Supplementary note: side-chain replacements in a minibinder against chorismate mutase

The target is chorismate mutase from Mycobacteriales, shown here as a sequence that may be one domain of the protein: MNQSTNIDGRVLGENELSERELEALRTELDGIDDRLLEDVRARLEVCTRIAQLKRRHAIAVMQPHRVGAVHEHAHRFAVDHDLSPDFLHALYDLMISETCRVEDLIVAAEQPRPNRGSARQANPDRAPVQRTSADSSAE
The binder is a 66-residue minibinder, and the first parent sequence is: MSLRFLREQVRKHARFPRSGPEDFLYLLGFAEDHARRRGVARLSAEDKRVYRQIKRLARRAVRRRQ

Co-folded model of the target and the binder:
């Protein structure tokens, strides 16, 4: 059975059908990659907003216990889905390091002068309170 | 996570009075895990120096907070 139909009803040869199947998979992969990239962007944005809250409360941006929990979750996910645990560990190392790098740059750009005698609560450009579900792996 | 990044995190946490001994023990563990995953013999001379600095700084920070 070497005949199949396409959208126009024409019969495709085996070579054309294989090429269409490959192109469909490539298109599917492109869509997955677009979502992955957007999720990375969104994750960085949320982590940055969390870091700004932590700065206002004099809490270190990088929280080691949360980093440990994130790595443990990624490890279990890898085992449960037959992925390489070393791969997911390295992936999250990169994501956490980049998050910290971006947050350090933002903090440096916004930092007041080194004179720390002044109360920080007097800062008039404090962002409006936006209460979101900010429970992320970065905290 | 690179050993230089981990050293910087130890230094940052040392500046926060609210950081407890547990934070430094986690950071030390991350550095030990990095060395284990790479193999200690495969660390550069500079990475070996940074690893020793992390151990010294983190252990001191734990002691100061006990």
């Amino acid at each position: 059975m070497n005949q199949s139909t396409n959208i126009d009803g024409r019969v495709l040869g085996e070579n054309e059908l294989s090429e269409r199947e490959l192109e469909a998979l490539r298109t599917e992969l492109d869509g997955i990659d677009d979502r992955l990239l957007e999720d990375v962007r969104a994750r960085l944005e949320v982590c940055t907003r969390i870091a700004q809250l932590k700065r206002r409360h004099a809490i270190a941006v990088m929280q080691p216990h949360r980093v440990g929990a994130v790595h443990e979750h990624a490890h279990r996910f890898a085992v449960d889905h037959d992925l390489s645990p070393d791969f997911l560990h390295a992936l999250y190392d990169l994501m956490i390091s980049e998050t910290c790098r971006v947050e350090d740059l933002i903090v440096a750009a916004e930092q007041p002068r080194p004179n720390r005698g002044s109360a920080r609560q007097a800062n008039p450009d404090r962002a409006p309170v936006q209460r979101t579900s900010a429970d992320s792996s970065a905290e | 996570m690179s050993l230089r990044f981990l050293r910087e995190q130890v230094r940052k946490h040392a500046r926060f009075p609210r950081s407890g001994p547990e934070d430094f023990l986690y950071l030390l563990g991350f550095a030990e895990d990095h060395a284990r995953r790479r193999g200690v013999a495969r660390l550069s001379a500079e990475d070996k120096r940074v690893y020793r600095q992390i151990k010294r700084l983190a252990r001191r920070a734990v002691r100061r907070r006990q």

Every structure and every binding effect described here is computed, not measured, and whether any of these designs binds in reality is unknown. Residues are numbered sequentially along each chain.

The target site combines a greasy surface with an acidic one. Target residues Ala58 to Met62 form a loop that leads into a helix carrying Pro64, Val67, Gly68 and His71. Other helices supply Asp93, Ile96, Ser97, Cys100, Glu103 and Asp104, and a further loop supplies Asp135. In the starting model, binder helix 1 places Phe5 against target Cys100, Gln9 against target Met62, and Lys12 in a salt bridge with target Asp104. Binder helix 2 lays Tyr26, Leu27 and Phe30 over the surface around target Met62 and Pro64. Each candidate below is built from the parent sequence, meaning the best design so far, and is compared with it. Replacements are carried forward only when the candidate is predicted to improve on that parent.

The first candidate carries Asp23Tyr + Phe30Gln, both on binder helix 2. It is disfavored by the calculation, and the parent sequence is kept. In the parent, Asp23 rests on target Pro64, while Phe30 covers target Met62, Pro64, Val67 and Gly68. Neither new side chain can be placed reliably. A plausible reason is that polar glutamine is a poor substitute for phenylalanine on so greasy a patch, although the two replacements are not separated.

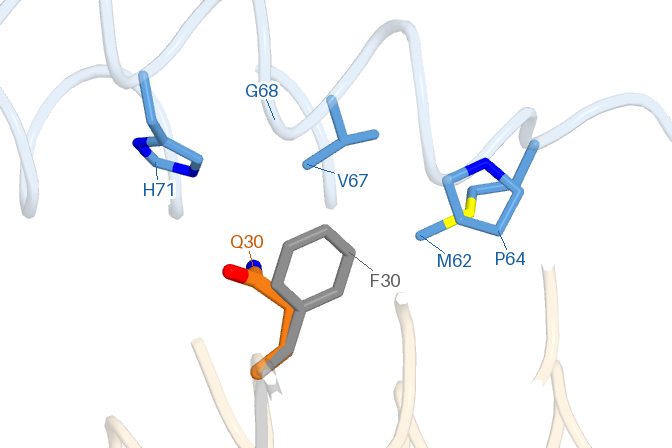
Close-up of Phe30Gln laid onto the earlier design's pose, with target Met62, Pro64, Val67, Gly68 and His71; the old side chain is gray, the new one orange and the target's residues blue. Throughout, dashed lines are the polar contacts of just the one model drawn; a bond that most other predictions lack is treated as absent in the text.

The next candidate combines Lys12Arg, on binder helix 1, with Arg18Lys, in the loop that follows. Predicted binding is essentially unchanged, so neither replacement is carried forward. Arg12 keeps the salt bridge that Lys12 makes with target Asp104. At position 18, arginine only grazes target His57, whereas the lysine side chain hydrogen-bonds to the backbone of that residue. Both replacements preserve positive charge, which probably explains why so little changes.

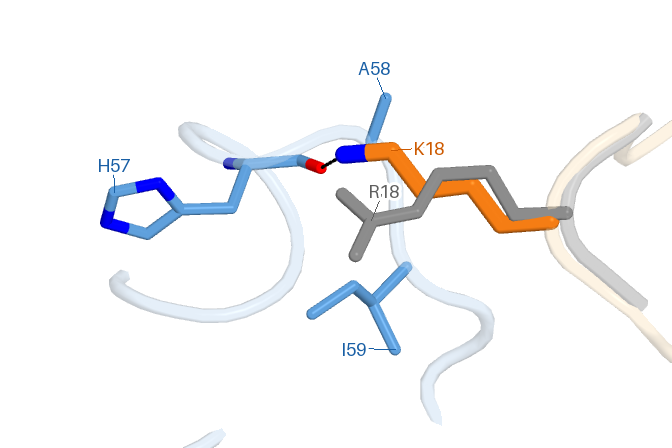
Close-up of Arg18Lys beside target His57, Ala58 and Ile59.

Phe5Leu + Phe16Tyr + Asp33Arg touches helix 1, the loop and helix 2 of the binder. Predicted binding is weaker, and the parent sequence stands. Before the change, Phe5 sits on target Cys100, Phe16 on target Ala60, and Asp33 lies at the margin near target His89. The calculation settles on no dependable position for any of the three new side chains. Leucine offers less surface than phenylalanine, which may matter at position 5, but the result belongs to the set as a whole.

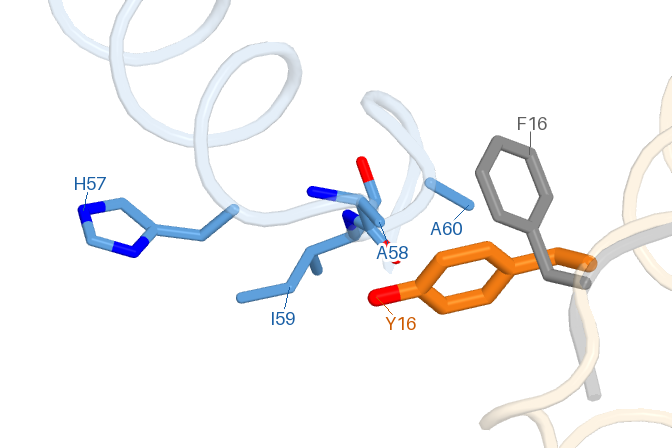
Close-up of Phe16Tyr laid onto the earlier design's pose, with target His57, Ala58, Ile59 and Ala60.

Another candidate joins Met1Thr + Asp23Trp + Asp33His. It is predicted to diminish binding, and nothing is carried forward. In the parent, Met1 packs against target Asp93 and also reaches it through a backbone hydrogen bond; Asp23 lies on target Pro64, and Asp33 has only slight contact with target His89. The replacements have no reliable modelled placement. Tryptophan could in principle cover a proline well, yet no such gain appears here, and the contacts do not show which replacement is responsible.

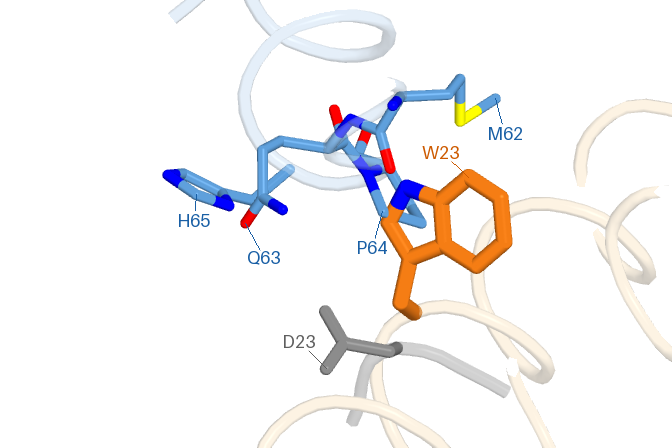
Close-up of Asp23Trp laid onto the earlier design's pose, with target Met62, Gln63, Pro64 and His65.

Gln9Arg + Arg18Lys + Arg37Thr comes next. The calculation finds no real difference from the parent sequence, which is retained. Arg9 still packs on target Met62 and adds a salt bridge with target Asp104, but binder Lys12 loses its own salt bridge with that same aspartate. Lys18 again hydrogen-bonds through its side chain to the backbone of target His57. Thr37 gives up the salt bridge of Arg37 with target Asp86 and its packing on target His89. The gains and losses seem to offset one another: a positive charge still meets Asp104, only from a different position.

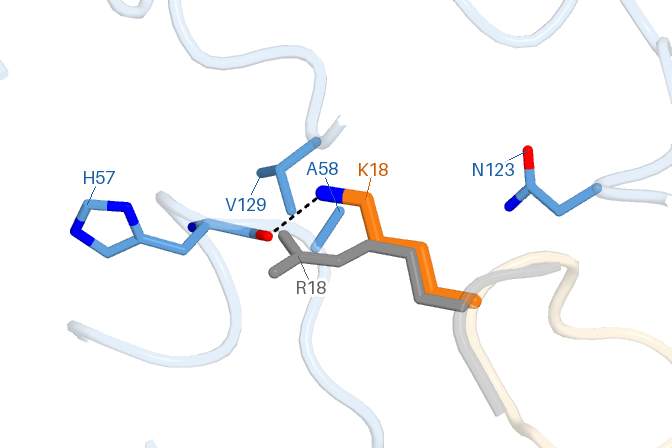
Close-up of Arg18Lys, the old binder laid onto the new pose, with target His57, Ala58, Asn123 and Val129.

In the following candidate, Met1Tyr + Phe5Tyr + Lys12His alters three residues at the helix 1 end of the interface. It is disfavored by the calculation, leaving the parent sequence in place. The parent contacts at stake are those of Met1 with target Asp93, Phe5 with target Cys100, and Lys12 with target Asp104. None of the new side chains is placed with confidence. Histidine carries a positive charge less dependably than lysine, so a weaker pairing with Asp104 is one possible cause among three replacements.

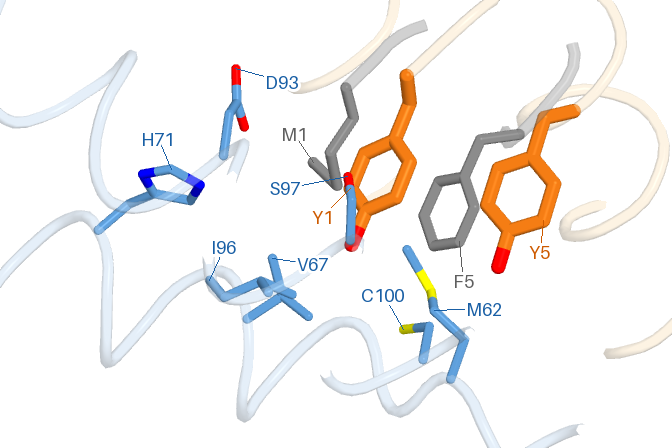
Close-up of Met1Tyr and Phe5Tyr, with target Met62, Val67, His71, Asp93, Ile96, Ser97 and Cys100.

Lys12Arg returns in a new combination, Lys12Arg + Phe16Asp + Leu27Phe. Predicted binding is stronger, and all three replacements enter the new parent sequence. Arg12 keeps the salt bridge with target Asp104 and now also packs on target Cys100. Asp16 has no lasting contact with the target, where Phe16 had covered target Ala60. Phe27 packs on target Pro64, whereas Leu27 touched both Met62 and Pro64. The whole binder shifts in the model, so the gain cannot be assigned to one residue; the broader reach of Arg12 may contribute.

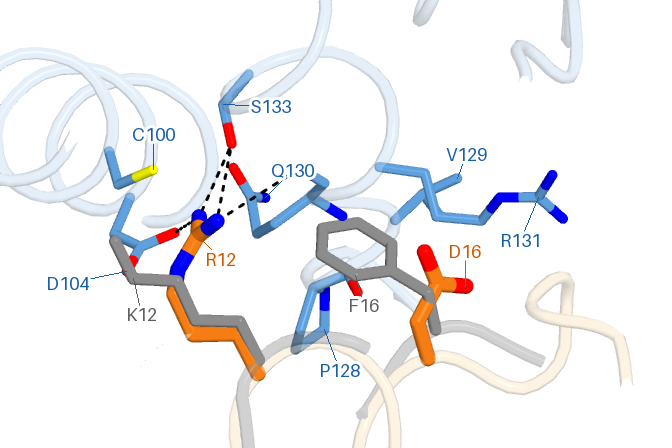
Close-up of Lys12Arg and Phe16Asp, the old binder laid onto the new pose, with target Cys100, Asp104, Pro128, Val129, Gln130, Arg131 and Ser133.

From this parent, a candidate is made with Glu8Gln + Arg12His + Arg18Glu. Predicted binding is far weaker, and the parent sequence is unchanged. There, Glu8 hydrogen-bonds to target Ser97, Arg12 serves target Cys100 and Asp104, and Arg18 packs on target Ala58. The model gives no trustworthy position for the replacements. Together they strip positive charge from a binder surface that faces acidic target residues, a likely part of the loss, though the three effects remain entangled.

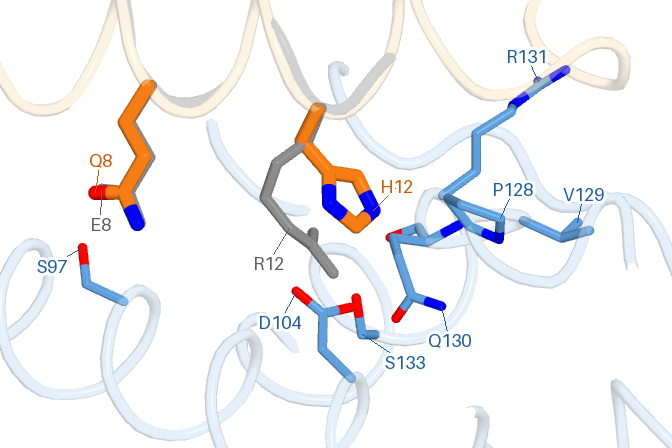
Close-up of Arg12His and Glu8Gln laid onto the earlier design's pose, with target Ser97, Asp104, Pro128, Val129, Gln130, Arg131 and Ser133.

Ser2Gln + Arg12Ser is then examined. The calculation disfavors this pair, and the parent sequence remains. Ser2 contributes a backbone hydrogen bond to target Asp93, while Arg12 packs on target Cys100 and forms the salt bridge with target Asp104. Neither Gln2 nor Ser12 has a well-defined modelled position. Serine is short and uncharged, so it cannot replace the salt bridge of arginine; this probably accounts for some of the loss, with the share due to Gln2 unknown.

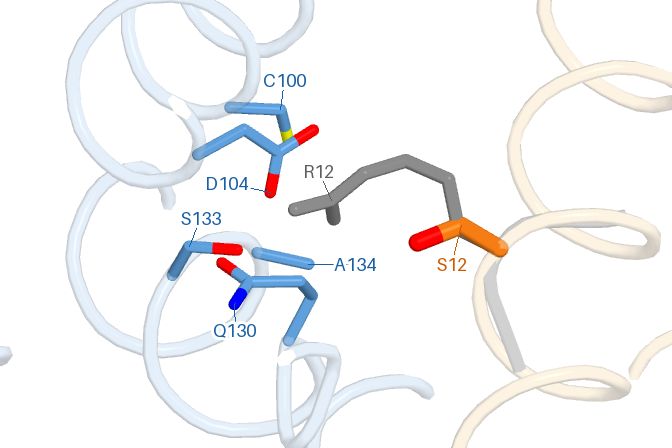
Close-up of Arg12Ser laid onto the earlier design's pose, with target Cys100, Asp104, Gln130, Ser133 and Ala134.

A further candidate has Arg12Val + Pro17Tyr + Phe30Gln. It is predicted to diminish binding by a large margin, so the parent sequence is kept. Arg12 holds the contacts just described, Pro17 has no steady contact with the target, and Phe30 now lies on target Pro64 and Gly68. All three new side chains lack a reliable placement. Valine removes charge next to Asp104 and glutamine puts polarity on the greasy patch, so both probably count against the candidate, in proportions that cannot be resolved.

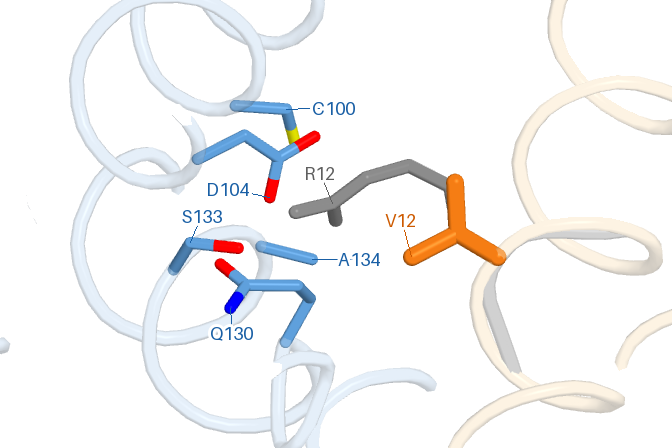
Close-up of Arg12Val laid onto the earlier design's pose, with target Cys100, Asp104, Gln130, Ser133 and Ala134.

Phe5Tyr + Arg37Tyr follows. Predicted binding is level with that of the parent sequence, which is not replaced. Phe5 lies among target Val67, Asp93 and Ile96, while Tyr5 packs on target Cys100 instead. Arg37 only skims target Asp86 and His89; Tyr37 packs on both. The pose moves, bringing a backbone hydrogen bond from binder Met1 to target Ser97 and packing of binder Tyr26 on target Gly68. Both new residues are aromatic, and the new contacts appear to compensate for those lost.

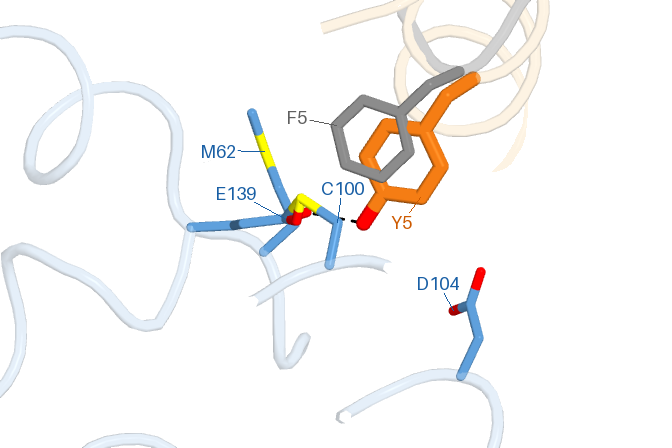
Close-up of Phe5Tyr, the old binder laid onto the new pose, with target Met62, Cys100, Asp104 and Glu139.

With Arg15Trp + Asp23Glu, one replacement falls on each binder helix. Predicted binding is weaker, and the parent sequence persists. Arg15 has no steady contact with the target beforehand, and Asp23 packs on target Pro64. Neither Trp15 nor Glu23 is placed with confidence. Glutamate keeps the charge of aspartate but is longer, so size may matter at position 23; the contacts alone do not settle the question.

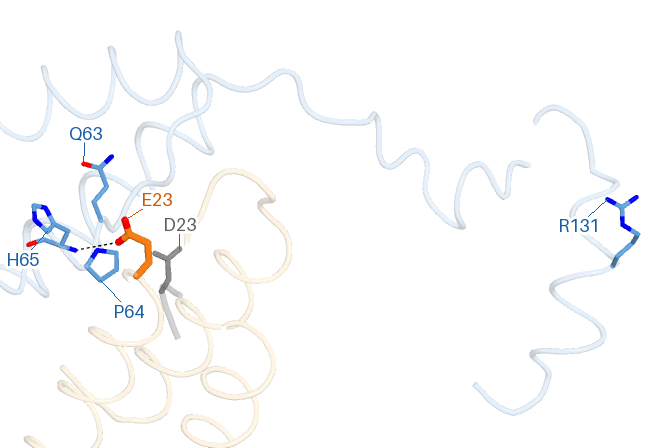
Close-up of Asp23Glu beside target Gln63, Pro64, His65 and Arg131.

Gln9Met + Arg18Lys + Pro21Lys is the next combination. The calculation rates it about equal to the parent sequence, and none of it is carried forward. Met9 packs on target Met62 and Cys100, where Gln9 merely brushes target Ile96 and Cys100. Lys18 spreads over target Ala58, Ile59 and Ala60, while arginine touches only Ala58. Position 21 is free of steady target contact with either residue. Binder His13 and Asp16 also gain packing, on target Met62 and Val61 respectively. Why these added contacts bring no predicted benefit is not evident from the model.

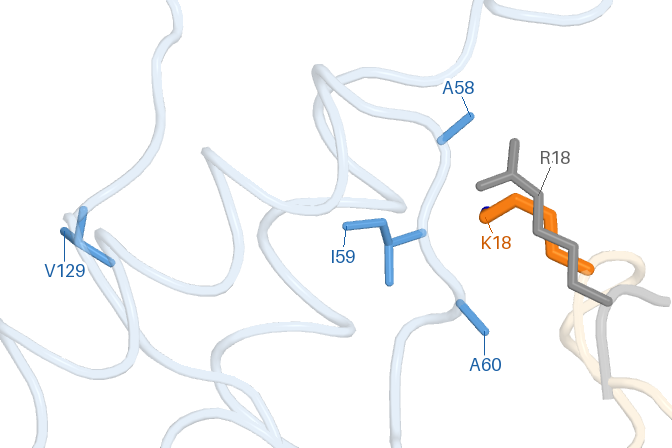
Close-up of Arg18Lys beside target Ala58, Ile59, Ala60 and Val129.

His13Ala + Ser19Gln pairs a helix 1 position with one in the adjoining loop. It is strongly favored by the calculation, and both replacements are carried into the new parent sequence. His13 has only marginal contact with target Gln63 and Pro64, whereas Ala13 packs on target Met62. Ser19 is idle, but the Gln19 side chain hydrogen-bonds to the backbone of target Val61 and Met62 and packs on Met62. The pose shifts, and binder Arg12 also comes to rest on Met62. Small, nonpolar alanine probably allows a closer fit at Met62, while glutamine adds polar contacts; their separate shares are unknown.

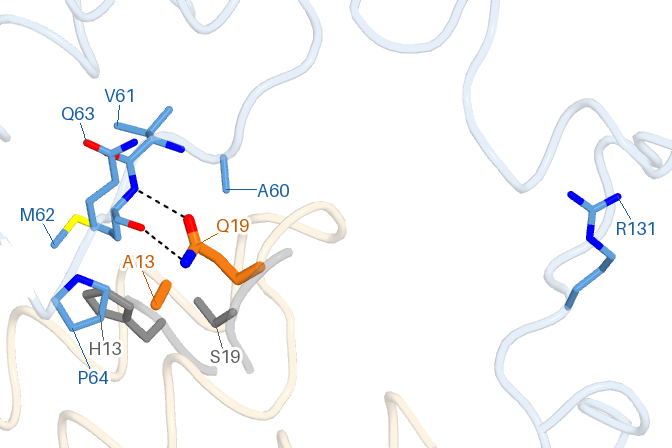
Close-up of His13Ala and Ser19Gln, with target Ala60, Val61, Met62, Gln63, Pro64 and Arg131.

On this parent, Gln9Met + Arg18Lys is tried without a change at Pro21. Predicted binding is stronger, and both replacements are kept. Met9 packs on target Met62 and Cys100, while Gln9 packs on Met62 alone. Lys18 retains the contacts of Arg18 with target Ala58, Ile59 and Ala60. The extra greasy contact of methionine is the likelier source of the gain, since position 18 looks the same before and after. The same pair gave no benefit earlier, but it then came with Pro21Lys and on a different parent.

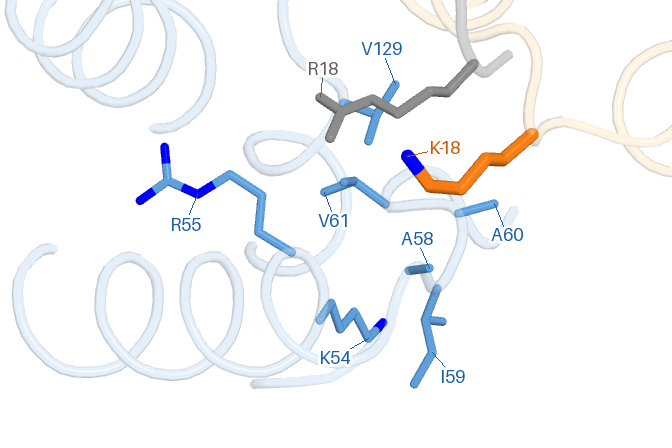
Close-up of Arg18Lys beside target Lys54, Arg55, Ala58, Ile59, Ala60, Val61 and Val129.

Arg15Glu + Asp16Lys + Lys18Arg rearranges charge around the end of binder helix 1. The candidate is predicted to boost binding and becomes the parent sequence, with arginine again at position 18. Arg15 had formed a salt bridge with target Asp104, and Glu15 has no steady contact. Lys16 takes over that salt bridge and packs on target Val61, where Asp16 had made only faint contact with Ala60 and Val61. Arg18 rests on target Ala58 and Ala60. The pose shifts, and binder Glu8 gains packing on target Ser97. Exchanging a negative for a positive charge near Asp104 suits position 16, though the three replacements act together.

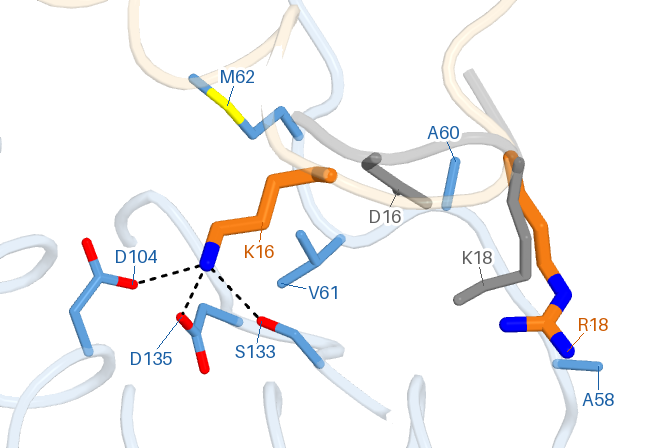
Close-up of Lys18Arg and Asp16Lys, with target Ala58, Ala60, Val61, Met62, Asp104, Ser133 and Asp135.

Arg18Lys + Phe30Ala is tested against this improved parent. Predicted binding falls sharply, and the parent sequence stays. Lys18 loses the packing of Arg18 on target Ala58 and Ala60, and Ala30 no longer reaches target Pro64 and Gly68. As the pose shifts, binder Ser2 hydrogen-bonds to target Asp93 and Phe27 packs on target Val67, but Glu8 leaves target Ser97, and both Arg12 and Ala13 leave target Met62. Alanine is much smaller than phenylalanine, so the lost bulk at position 30 is a reasonable suspect, especially as lysine at 18 is tolerated in other candidates.

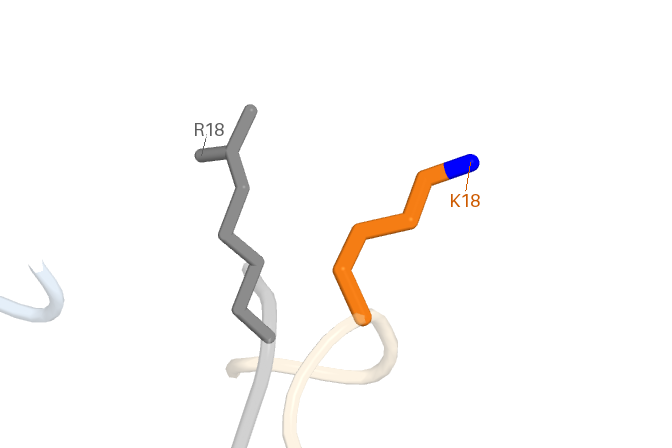
Close-up of Arg18Lys, the old binder laid onto the new pose, with no target residue close enough to be drawn.

Phe5Arg + Arg18Phe puts a charge where an aromatic ring was, and a ring where a charge was. The calculation disfavors it heavily, and the parent sequence is retained. Phe5 packs among target Val67, His71, Asp93 and Ile96, and Arg18 lies on target Ala58 and Ala60. No dependable position emerges for either new side chain. Although Asp93 is nearby, the surroundings of position 5 are largely greasy, which may make arginine costly there; the contribution of Phe18 is not isolated.

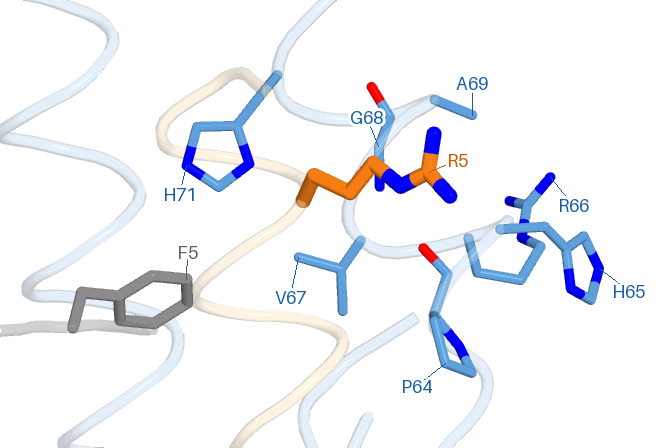
Close-up of Phe5Arg laid onto the earlier design's pose, with target Pro64, His65, Arg66, Val67, Gly68, Ala69 and His71.

Glu8Thr + Arg18Ser + Tyr26Leu shortens or simplifies three contact residues. Predicted binding is much weaker, and the parent sequence is again unchanged. Thr8 loses both the hydrogen bond and the packing of Glu8 on target Ser97. Ser18 hardly meets target Ala60, where Arg18 covered Ala58 and Ala60. Leu26 still packs on target Pro64 but no longer on His65, which Tyr26 also touched. The pose shifts as well. Smaller side chains leave less contact at every changed position, a simple and probable reason for the drop.

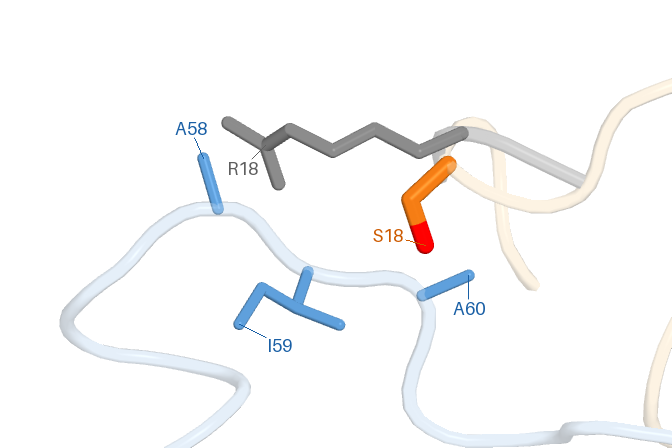
Close-up of Arg18Ser beside target Ala58, Ile59 and Ala60.

The best design overall is therefore the parent created by Arg15Glu + Asp16Lys + Lys18Arg, and its predicted binding is far stronger than that of the starting design. It differs from the start by Gln9Met, Lys12Arg, His13Ala, Arg15Glu, Phe16Lys, Ser19Gln and Leu27Phe. Its modelled interface is confident, with Arg12 forming salt bridges to target Glu103, Asp104 and Asp135. Its sequence is: MSLRFLREMVRRAAEKPRQGPEDFLYFLGFAEDHARRRGVARLSAEDKRVYRQIKRLARRAVRRRQ

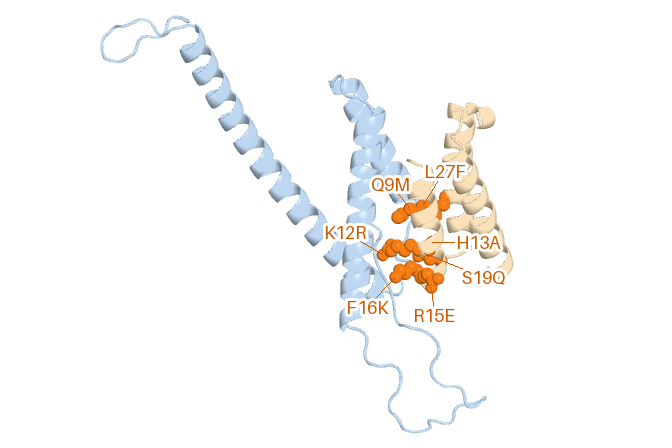
The whole final complex, with the target pale blue, the binder pale orange, and the side chains that differ from the start shown as orange spheres.

Taken together, the predictions favor a binder that is greasy and aromatic over the Met62 to Gly68 surface and positively charged opposite the acidic residues. Position 30 calls for phenylalanine: glutamine and alanine appear only in disfavored candidates, always beside other replacements. Tyrosine at 26 and phenylalanine at 27 complete this surface. Phenylalanine also suits position 5, where tyrosine gives mixed results and leucine and arginine occur only in weaker combinations.

Position 12 needs a dependable positive charge. Lysine and arginine both serve, whereas histidine, serine and valine accompany predicted losses. Lysine at 16 adds a second positive charge near Asp104. Position 18 accepts arginine or lysine in several candidates, but glutamate, phenylalanine and serine occur only in strongly disfavored ones. Around Met62, the predictions favor methionine at 9, alanine at 13 and glutamine at 19, the last two known only as a pair. Glutamate at 8 and aspartate at 23 are best left alone, since every candidate that changes them is predicted to be weaker. Position 37, by contrast, tolerates threonine or tyrosine without a clear predicted effect.

What to avoid, then, is polarity or lost bulk at position 30, loss of positive charge at 12, and negative charge or a very short side chain at 18. Because every candidate combines replacements, these remain computed tendencies rather than proven effects of single residues.